Q: A phenylalanine sits near the C-terminus of this target, a bacterial four-helix bundle protein, with a tryptophan beside it. What binds there, at least in the model?

A: An 86-residue helical minibinder, using its second and third helices. Every structure and outcome here is computed, with no experimental confirmation.

Q: These are the starting sequences.

Target: MNQQQNPKESDWKQFRKMVPGLRERYLEETIPYIQDVLNDKNRTPTQRFWDTYKKMEKTGRILEDCLDGHSRSKMEMYMSLMFRYGLLKDEDLKHFSEELQDNLQRIRGFWER

Binder: NKKVKKMFKKIVKKVKKDVKKLRKKYEKSDDKDEDALEEFKEKIRVAFEFYAVKLIQESNELGVSPEKMDELLDKLFELRDEALSQ

Predicted starting complex, target first:
């Protein structure tokens, strides 16, 4: 569906300002789980290497899907995905317009179905 | 409302097309281990996430009530669950 709805300028500016911090916070939270796989004594050395590789690749795809090459017209789609994956948290939403907060919160109720 | 029904049918048509494309790509892949299956399912979830955002945006444009919007979202996510169960 081709929709050319741009976000409010204040929401767009806020989003762009937050992105570097969201990336770093997500990585800080995720790296320990990658380390757990790498250090898992219940895995063979072959399993530790390739499972770690796959975990890092999955993390990289999430970063690319959420944070890479942002389009202003798709900002809300990226934010919804970031919210579902945990890159964007409830406290982060308080910095955005009420309309944007309402839209994102509406979708969240359906994830838990 | 005729406009709302047309909008929703268009969204459903597009998401079904995208899911069919994802499924075809998965079924033709060489390696179908558990990780590949979960990646395929996640791509389906992402597709429905994006169309849920589009549904909300177009519903707001048409002045759809919150109750009707939730009803349409219910139907969209039922389709997601059906797609994931296949």
């Amino acid at each position: 569906m081709n929709q050319q709805q741009n976000p409010k300028e204040s929401d767009w500016k806020q989003f762009r300002k937050m992105v570097p911090g969201l990336r770093e916070r997500y990585l800080e939270e995720t790296i320990p789980y990658i380390q757990d796989v790498l250090n898992d004594k219940n895995r063979t050395p072959t399993q530790r290497f390739w499972d770690t590789y796959k975990k890092m690749e999955k993390t990289g795809r999430i970063l690319e899907d959420c944070l890479d090459g942002h389009s202003r017209s798709k900002m809300e789609m990226y934010m919804s995905l970031m919210f579902r994956y945990g890159l964007l948290k409830d406290e982060d939403l308080k910095h955005f317009s009420e309309e944007l907060q309402d839209n994102l919160q509406r979708i969240r109720g359906f994830w838990e179905r | 409302n005729k406009k709302v029904k047309k909008m929703f049918k268009k969204i459903v048509k597009k998401v079904k097309k995208d899911v069919k494309k994802l499924r075809k790509k998965y079924e033709k892949s060489d390696d179908k281990d558990e990780d590949a299956l979960e990646e395929f399912k996640e791509k389906i979830r992402v597709a429905f996430e994006f169309y849920a955002v589009k549904l909300i945006q177009e519903s707001n444009e048409l002045g759809v009530s919150p109750e009707k919007m939730d009803e349409l979202l219910d139907k969209l996510f039922e389709l997601r669950d059906e797609a994931l169960s296949q």

Each mutant carries replacements in the template, the best binder so far. What about E49->T + F50->I + D81->N?

A: E49 bonds to target S80 and R84, F50 rests on target M77 and L81, and D81 has no steady partner. The mutant is predicted to weaken binding greatly. T49 reaches only target W111 and I50 only M77, so the lost polar bonds and hydrophobic cover may both matter.

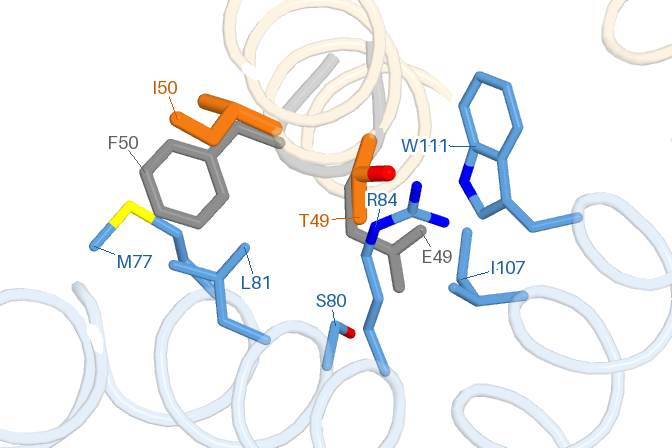
E49->T + F50->I near target M77, S80, L81, R84 and W111, with old side chains gray, new ones orange and target residues blue. Dashes in these pictures mark polar contacts in a single prediction; the description keeps to bonds found in a majority of the models.

Q: And E49->D + Q57->R + D74->N?

A: Besides E49's bonds, Q57 hydrogen-bonds to target E76, and D74 touches target F110 and pairs with R113. This underperforms in silico. D49 keeps R84 and trades S80 for W111, R57 only grazes E76, and N74 holds R113 by a hydrogen bond instead. Weaker polar pairing may explain it.

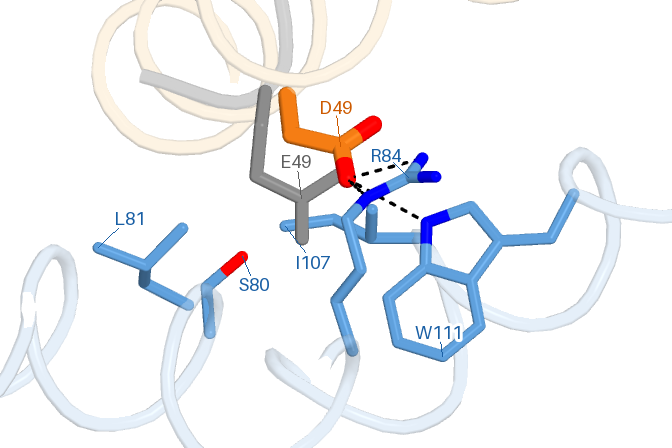
E49->D near target S80, R84 and W111.

Q: What happens with D35->N + F50->Y + F77->Y?

A: D35 forms a salt bridge with target K54, F50 covers target M77 and L81, and F77 meets target F110. These are predicted to be very harmful together. Y77 adds contact with target R113, but the bridge goes and Y50 loses L81, perhaps the costlier changes.

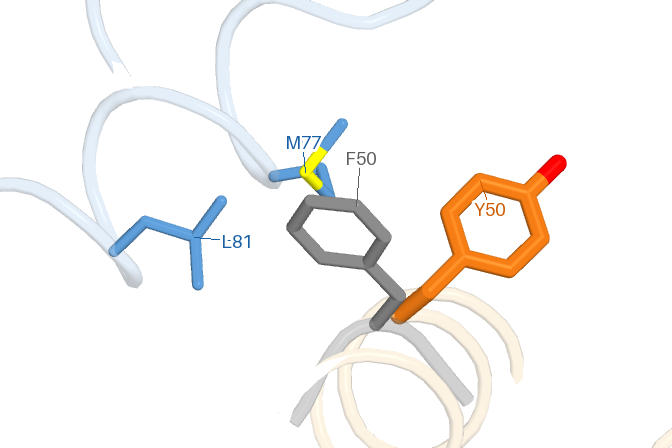
F50->Y near target M77 and L81.

Q: D70->S?

A: D70 pairs with target R106 and touches F110. Serine is expected to reduce affinity sharply, and no reliable binding arrangement emerges. The negative charge probably anchors the third helix.

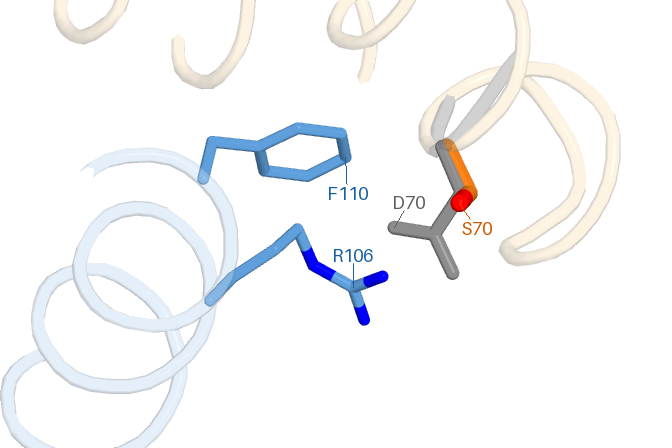
D70->S overlaid on the template's pose, near target R106 and F110.

Q: F50->N?

A: F50 lies against target M77 and L81. The mutant underperforms badly in silico. N50 only brushes M77, and in this template nothing seems to make up for the missing ring.

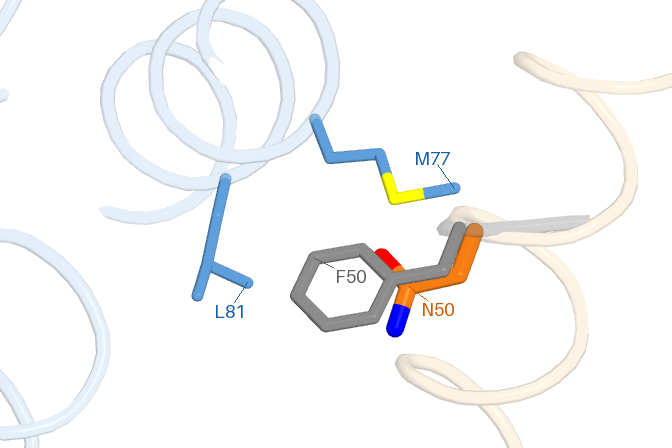
F50->N near target M77 and L81.

Q: M69->L?

A: M69 leans on target R106. Leucine is predicted to be harmless, with no gain, so the template stays. It makes the same contact, plausibly because it is similarly hydrophobic.

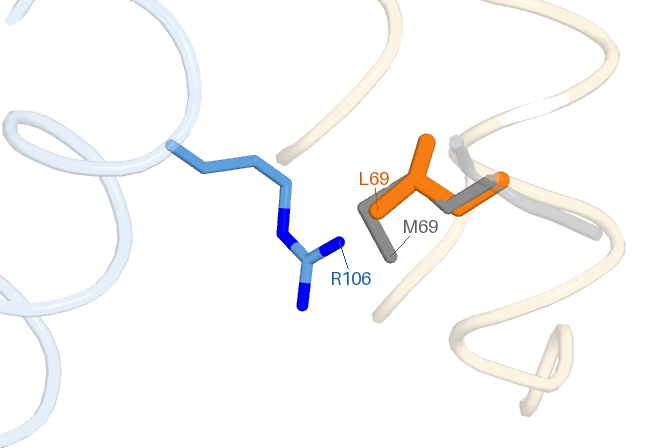
M69->L near target R106.

Q: What about F50->N + M69->L + F77->A?

A: F50 touches target M77 and L81, M69 touches R106, and F77 touches F110. The combination is expected to enhance affinity and becomes the template. A77 meets target F110 and R113, and binder F48, E49 and A52 now reach F110, although contacts with target R61 and S80 go. Neither other replacement helps alone, which suggests that alanine makes room for F110 between the helices, but F77->A is never isolated.

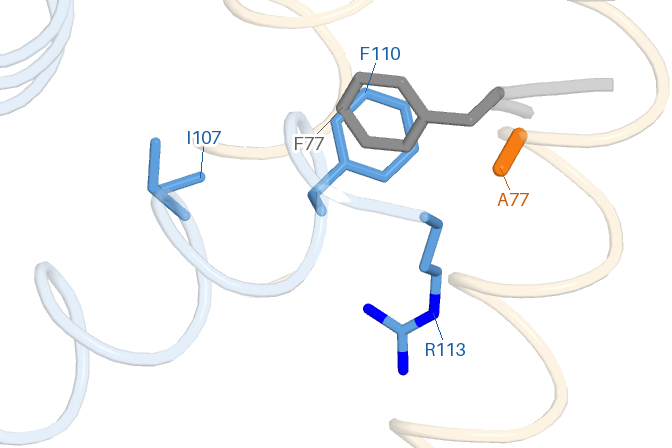
F77->A near target I107, F110 and R113.

Q: From there, E61->Q + D70->S + D81->N?

A: E61 touches target Q5, D70 pairs with target R106 and R113, and D81 skims R113. Binding is predicted to weaken greatly, with no dependable pose. D70->S is the likely cause, given its earlier effect alone.

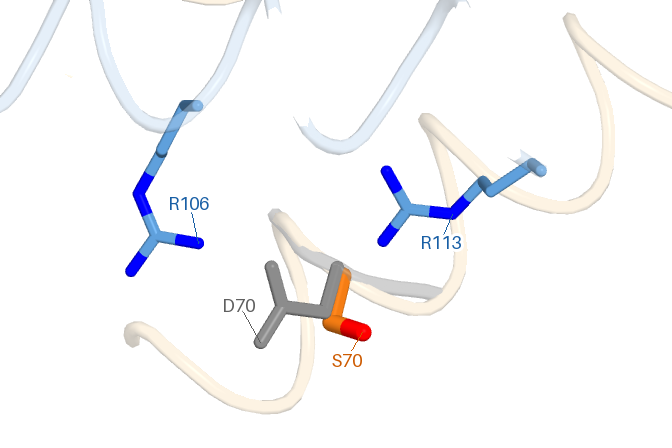
D70->S overlaid on the template's pose, near target R106 and R113.

Q: A52->I + E61->D + R80->E?

A: A52 touches target F110, E61 touches Q5, and binder R80 hydrogen-bonds to the backbone of F110 and R113. The set is predicted to be very harmful, and the binder's placement becomes uncertain. Glutamate cannot donate those hydrogen bonds, and isoleucine may crowd F110.

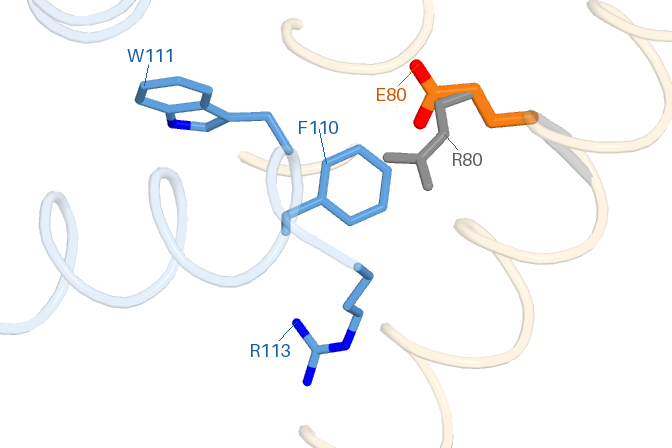
R80->E overlaid on the template's pose, near target F110, W111 and R113.

Q: E42->V + A52->I + E61->N?

A: E42 bonds to target R84 and Y85, while A52 and E61 touch target F110 and Q5. This falls far below the template in silico. V42 loses its bonds and N61 scarcely reaches Q5. I52 adds target I107 and W111, but binder F48 and E49 leave F110, so its bulk may disturb the fit.

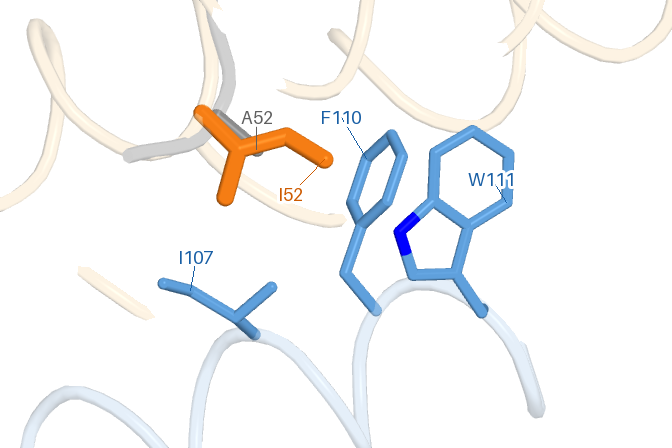
A52->I near target I107, F110 and W111.

Q: Y51->Q + K54->L + D81->N?

A: Y51 has no steady partner, binder K54 grazes target M77, and D81 grazes target R113. The mutant outperforms in silico and is the new template. L54 settles against target Q3 and M77, while Q51 and N81 gain no contacts. Leucine's hydrophobic fit is the likeliest reason, though it is not tested alone.

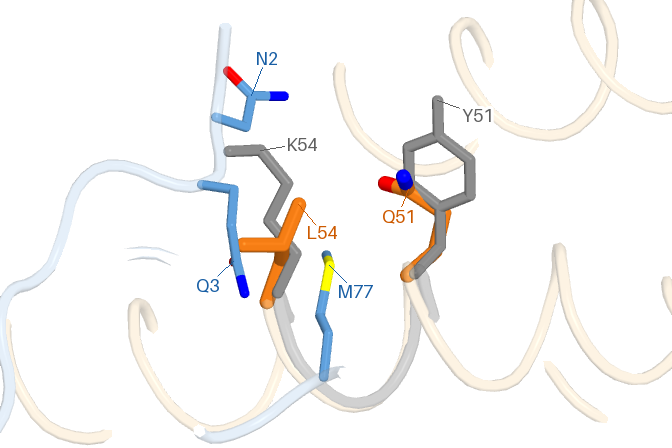
Y51->Q + K54->L near target N2, Q3 and M77.

Q: E49->N + A52->F + N60->V?

A: E49 bonds to target R84 and W111 and touches F110, as A52 does. N60 hydrogen-bonds to target N103. Affinity is expected to drop steeply, and no trustworthy pose appears. The new ring may crowd F110, and valine's side chain cannot hydrogen-bond.

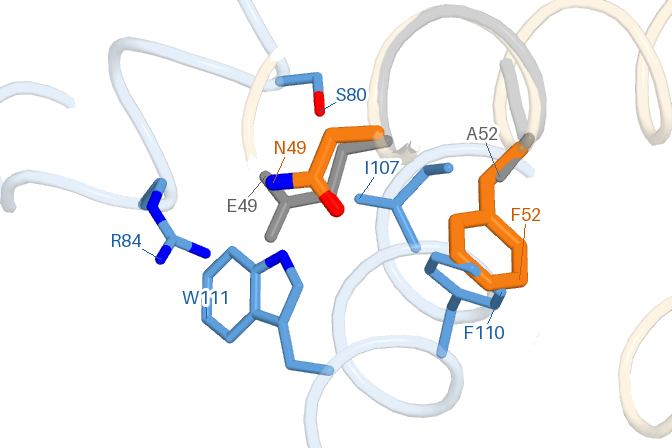
E49->N + A52->F overlaid on the template's pose, near target R84, F110 and W111.

Q: L73->W?

A: L73 sits against target F110 and R113. Tryptophan is predicted to be very harmful. It also reaches target R106 and I107, but binder D70 loses its bridge to R106 and E49 leaves F110. The large ring apparently displaces useful contacts.

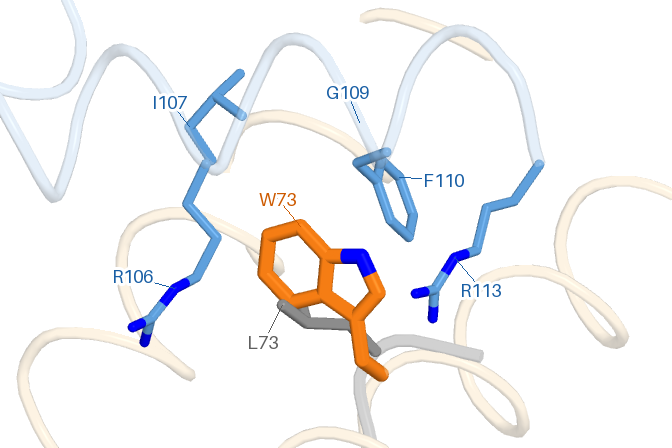
L73->W near target R106, I107, F110 and R113.

Q: E49->G?

A: E49 lies among target R84, F110 and W111, with a salt bridge and a hydrogen bond. Glycine is predicted to strengthen binding and enters the template. It hardly touches F110 and W111, so the contacts do not explain the gain. Removing the side chain altogether may relieve crowding.

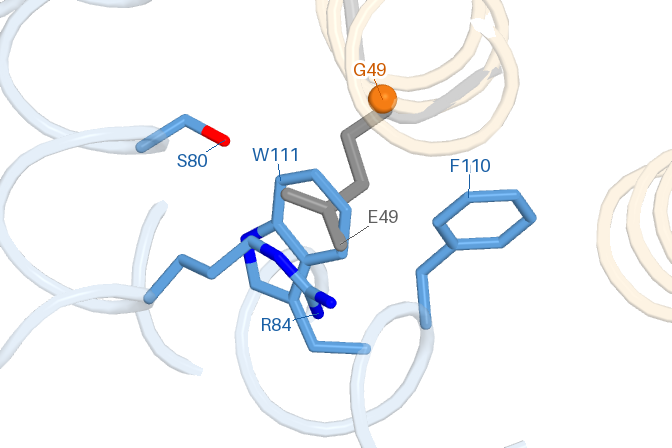
E49->G near target S80, R84, F110 and W111.

Q: I56->A + Q57->L + R80->Y?

A: I56 touches target N103, R106 and I107. Q57 hydrogen-bonds to target Q5 and E76, and R80 to the backbone of F110 and R113. The mutant underperforms heavily in silico. A56 keeps only I107, L57 merely touches E76, and Y80 rests on F110 and W111. The new hydrophobic contacts seem a poor exchange for those bonds.

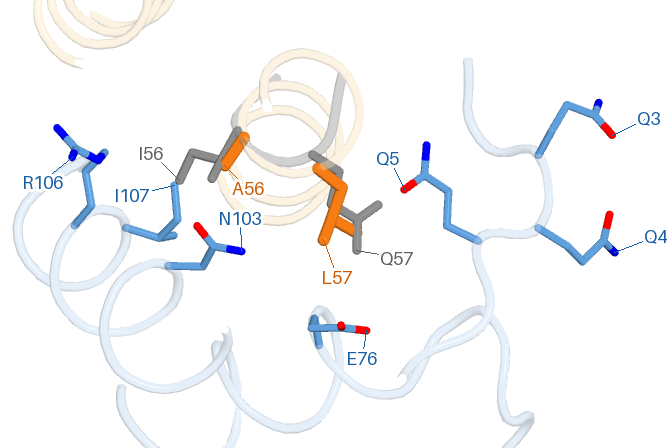
I56->A + Q57->L near target Q5, E76, N103, R106 and I107.

Q: E39->W + E42->W + E61->N?

A: E39 skims target R61, E42 bonds to target R84 and Y85, and binder E61 hydrogen-bonds to target Q5. These are expected to reduce affinity. W39 lies on R61 and W42 on R84 and Y85, but the R84 salt bridge and the Q5 bond disappear, which may outweigh the added surface.

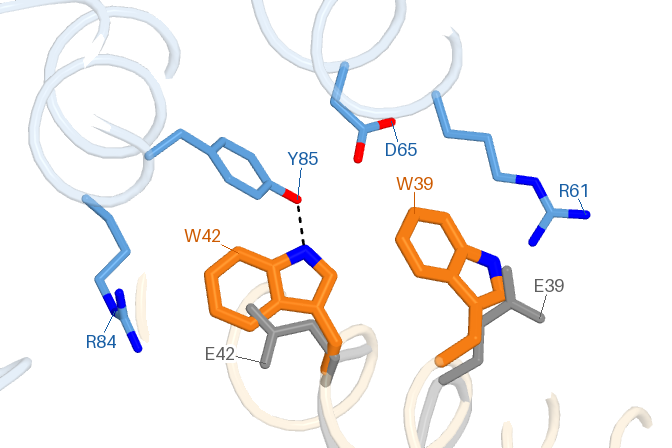
E39->W + E42->W near target R61, R84 and Y85.

Q: K10->G?

A: K10, in the first helix, just brushes target M1 and N2. The replacement is predicted to be harmless but no better, and is not kept. G10 has no steady contact, so this position seems peripheral.

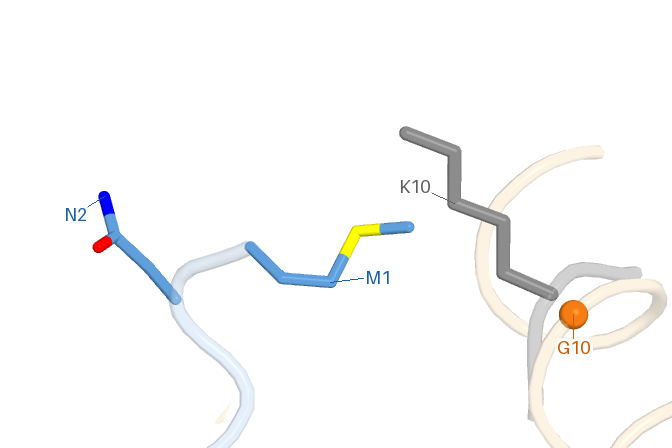
K10->G near target M1 and N2.

Q: D35->K + A52->N + L73->I?

A: D35 pairs with target K54, A52 touches target F110, and L73 touches R106 and F110. The mutant ties with the template in silico and is not adopted. K35 loses the bridge, N52 keeps F110, and I73 adds target R113. The bridge may be dispensable, or its loss offset.

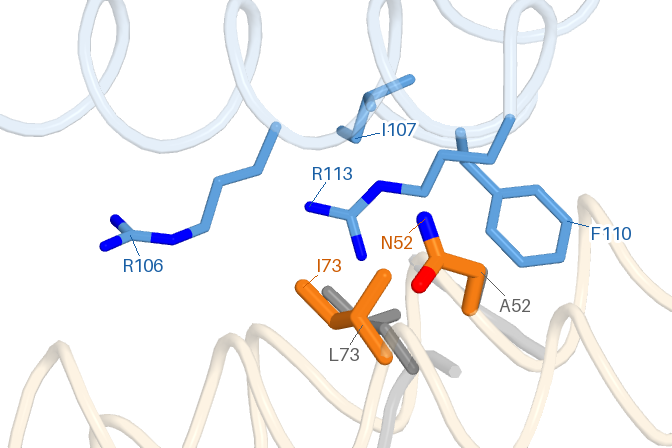
A52->N + L73->I near target R106, I107, F110 and R113.

Q: Which design comes out best?

A: The one with E49->G + F50->N + Y51->Q + K54->L + M69->L + F77->A + D81->N. It far outperforms the start in silico, and its interface is predicted with confidence.

Final binder: NKKVKKMFKKIVKKVKKDVKKLRKKYEKSDDKDEDALEEFKEKIRVAFGNQAVLLIQESNELGVSPEKLDELLDKLAELRNEALSQ

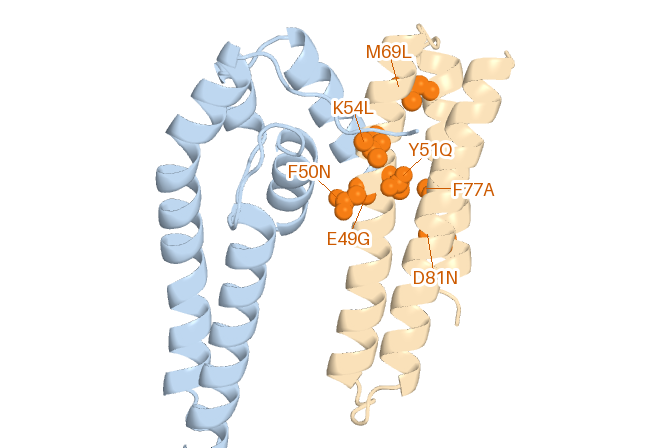
The final complex, with the target pale blue, the binder pale orange and side chains that differ from the start as orange spheres.

Q: What does this target want from a binder?

A: The predictions favor a roomy hydrophobic seat for target F110, made of binder F48, A52, L73, L76 and A77, with glycine nearby at 49. Binder V46, V53, L54 and I56 supply hydrophobic cover for target L81, M77 and I107. Asparagine at 50 is favored only in company with M69->L + F77->A.

Around that core, they favor acids at binder 70 and 74 for target R106 and R113, and at 42 for R84. Hydrogen-bonding side chains belong at binder 57, 60 and 61, facing target E76, N103 and Q5, with arginine at 80 for the target's C-terminal backbone. The clearest things to avoid are losing the charge of D70 and putting tryptophan at 73. Bulky hydrophobes at 52 and hydrophobic replacements at the polar positions also look unfavorable, though that evidence comes only from combined replacements.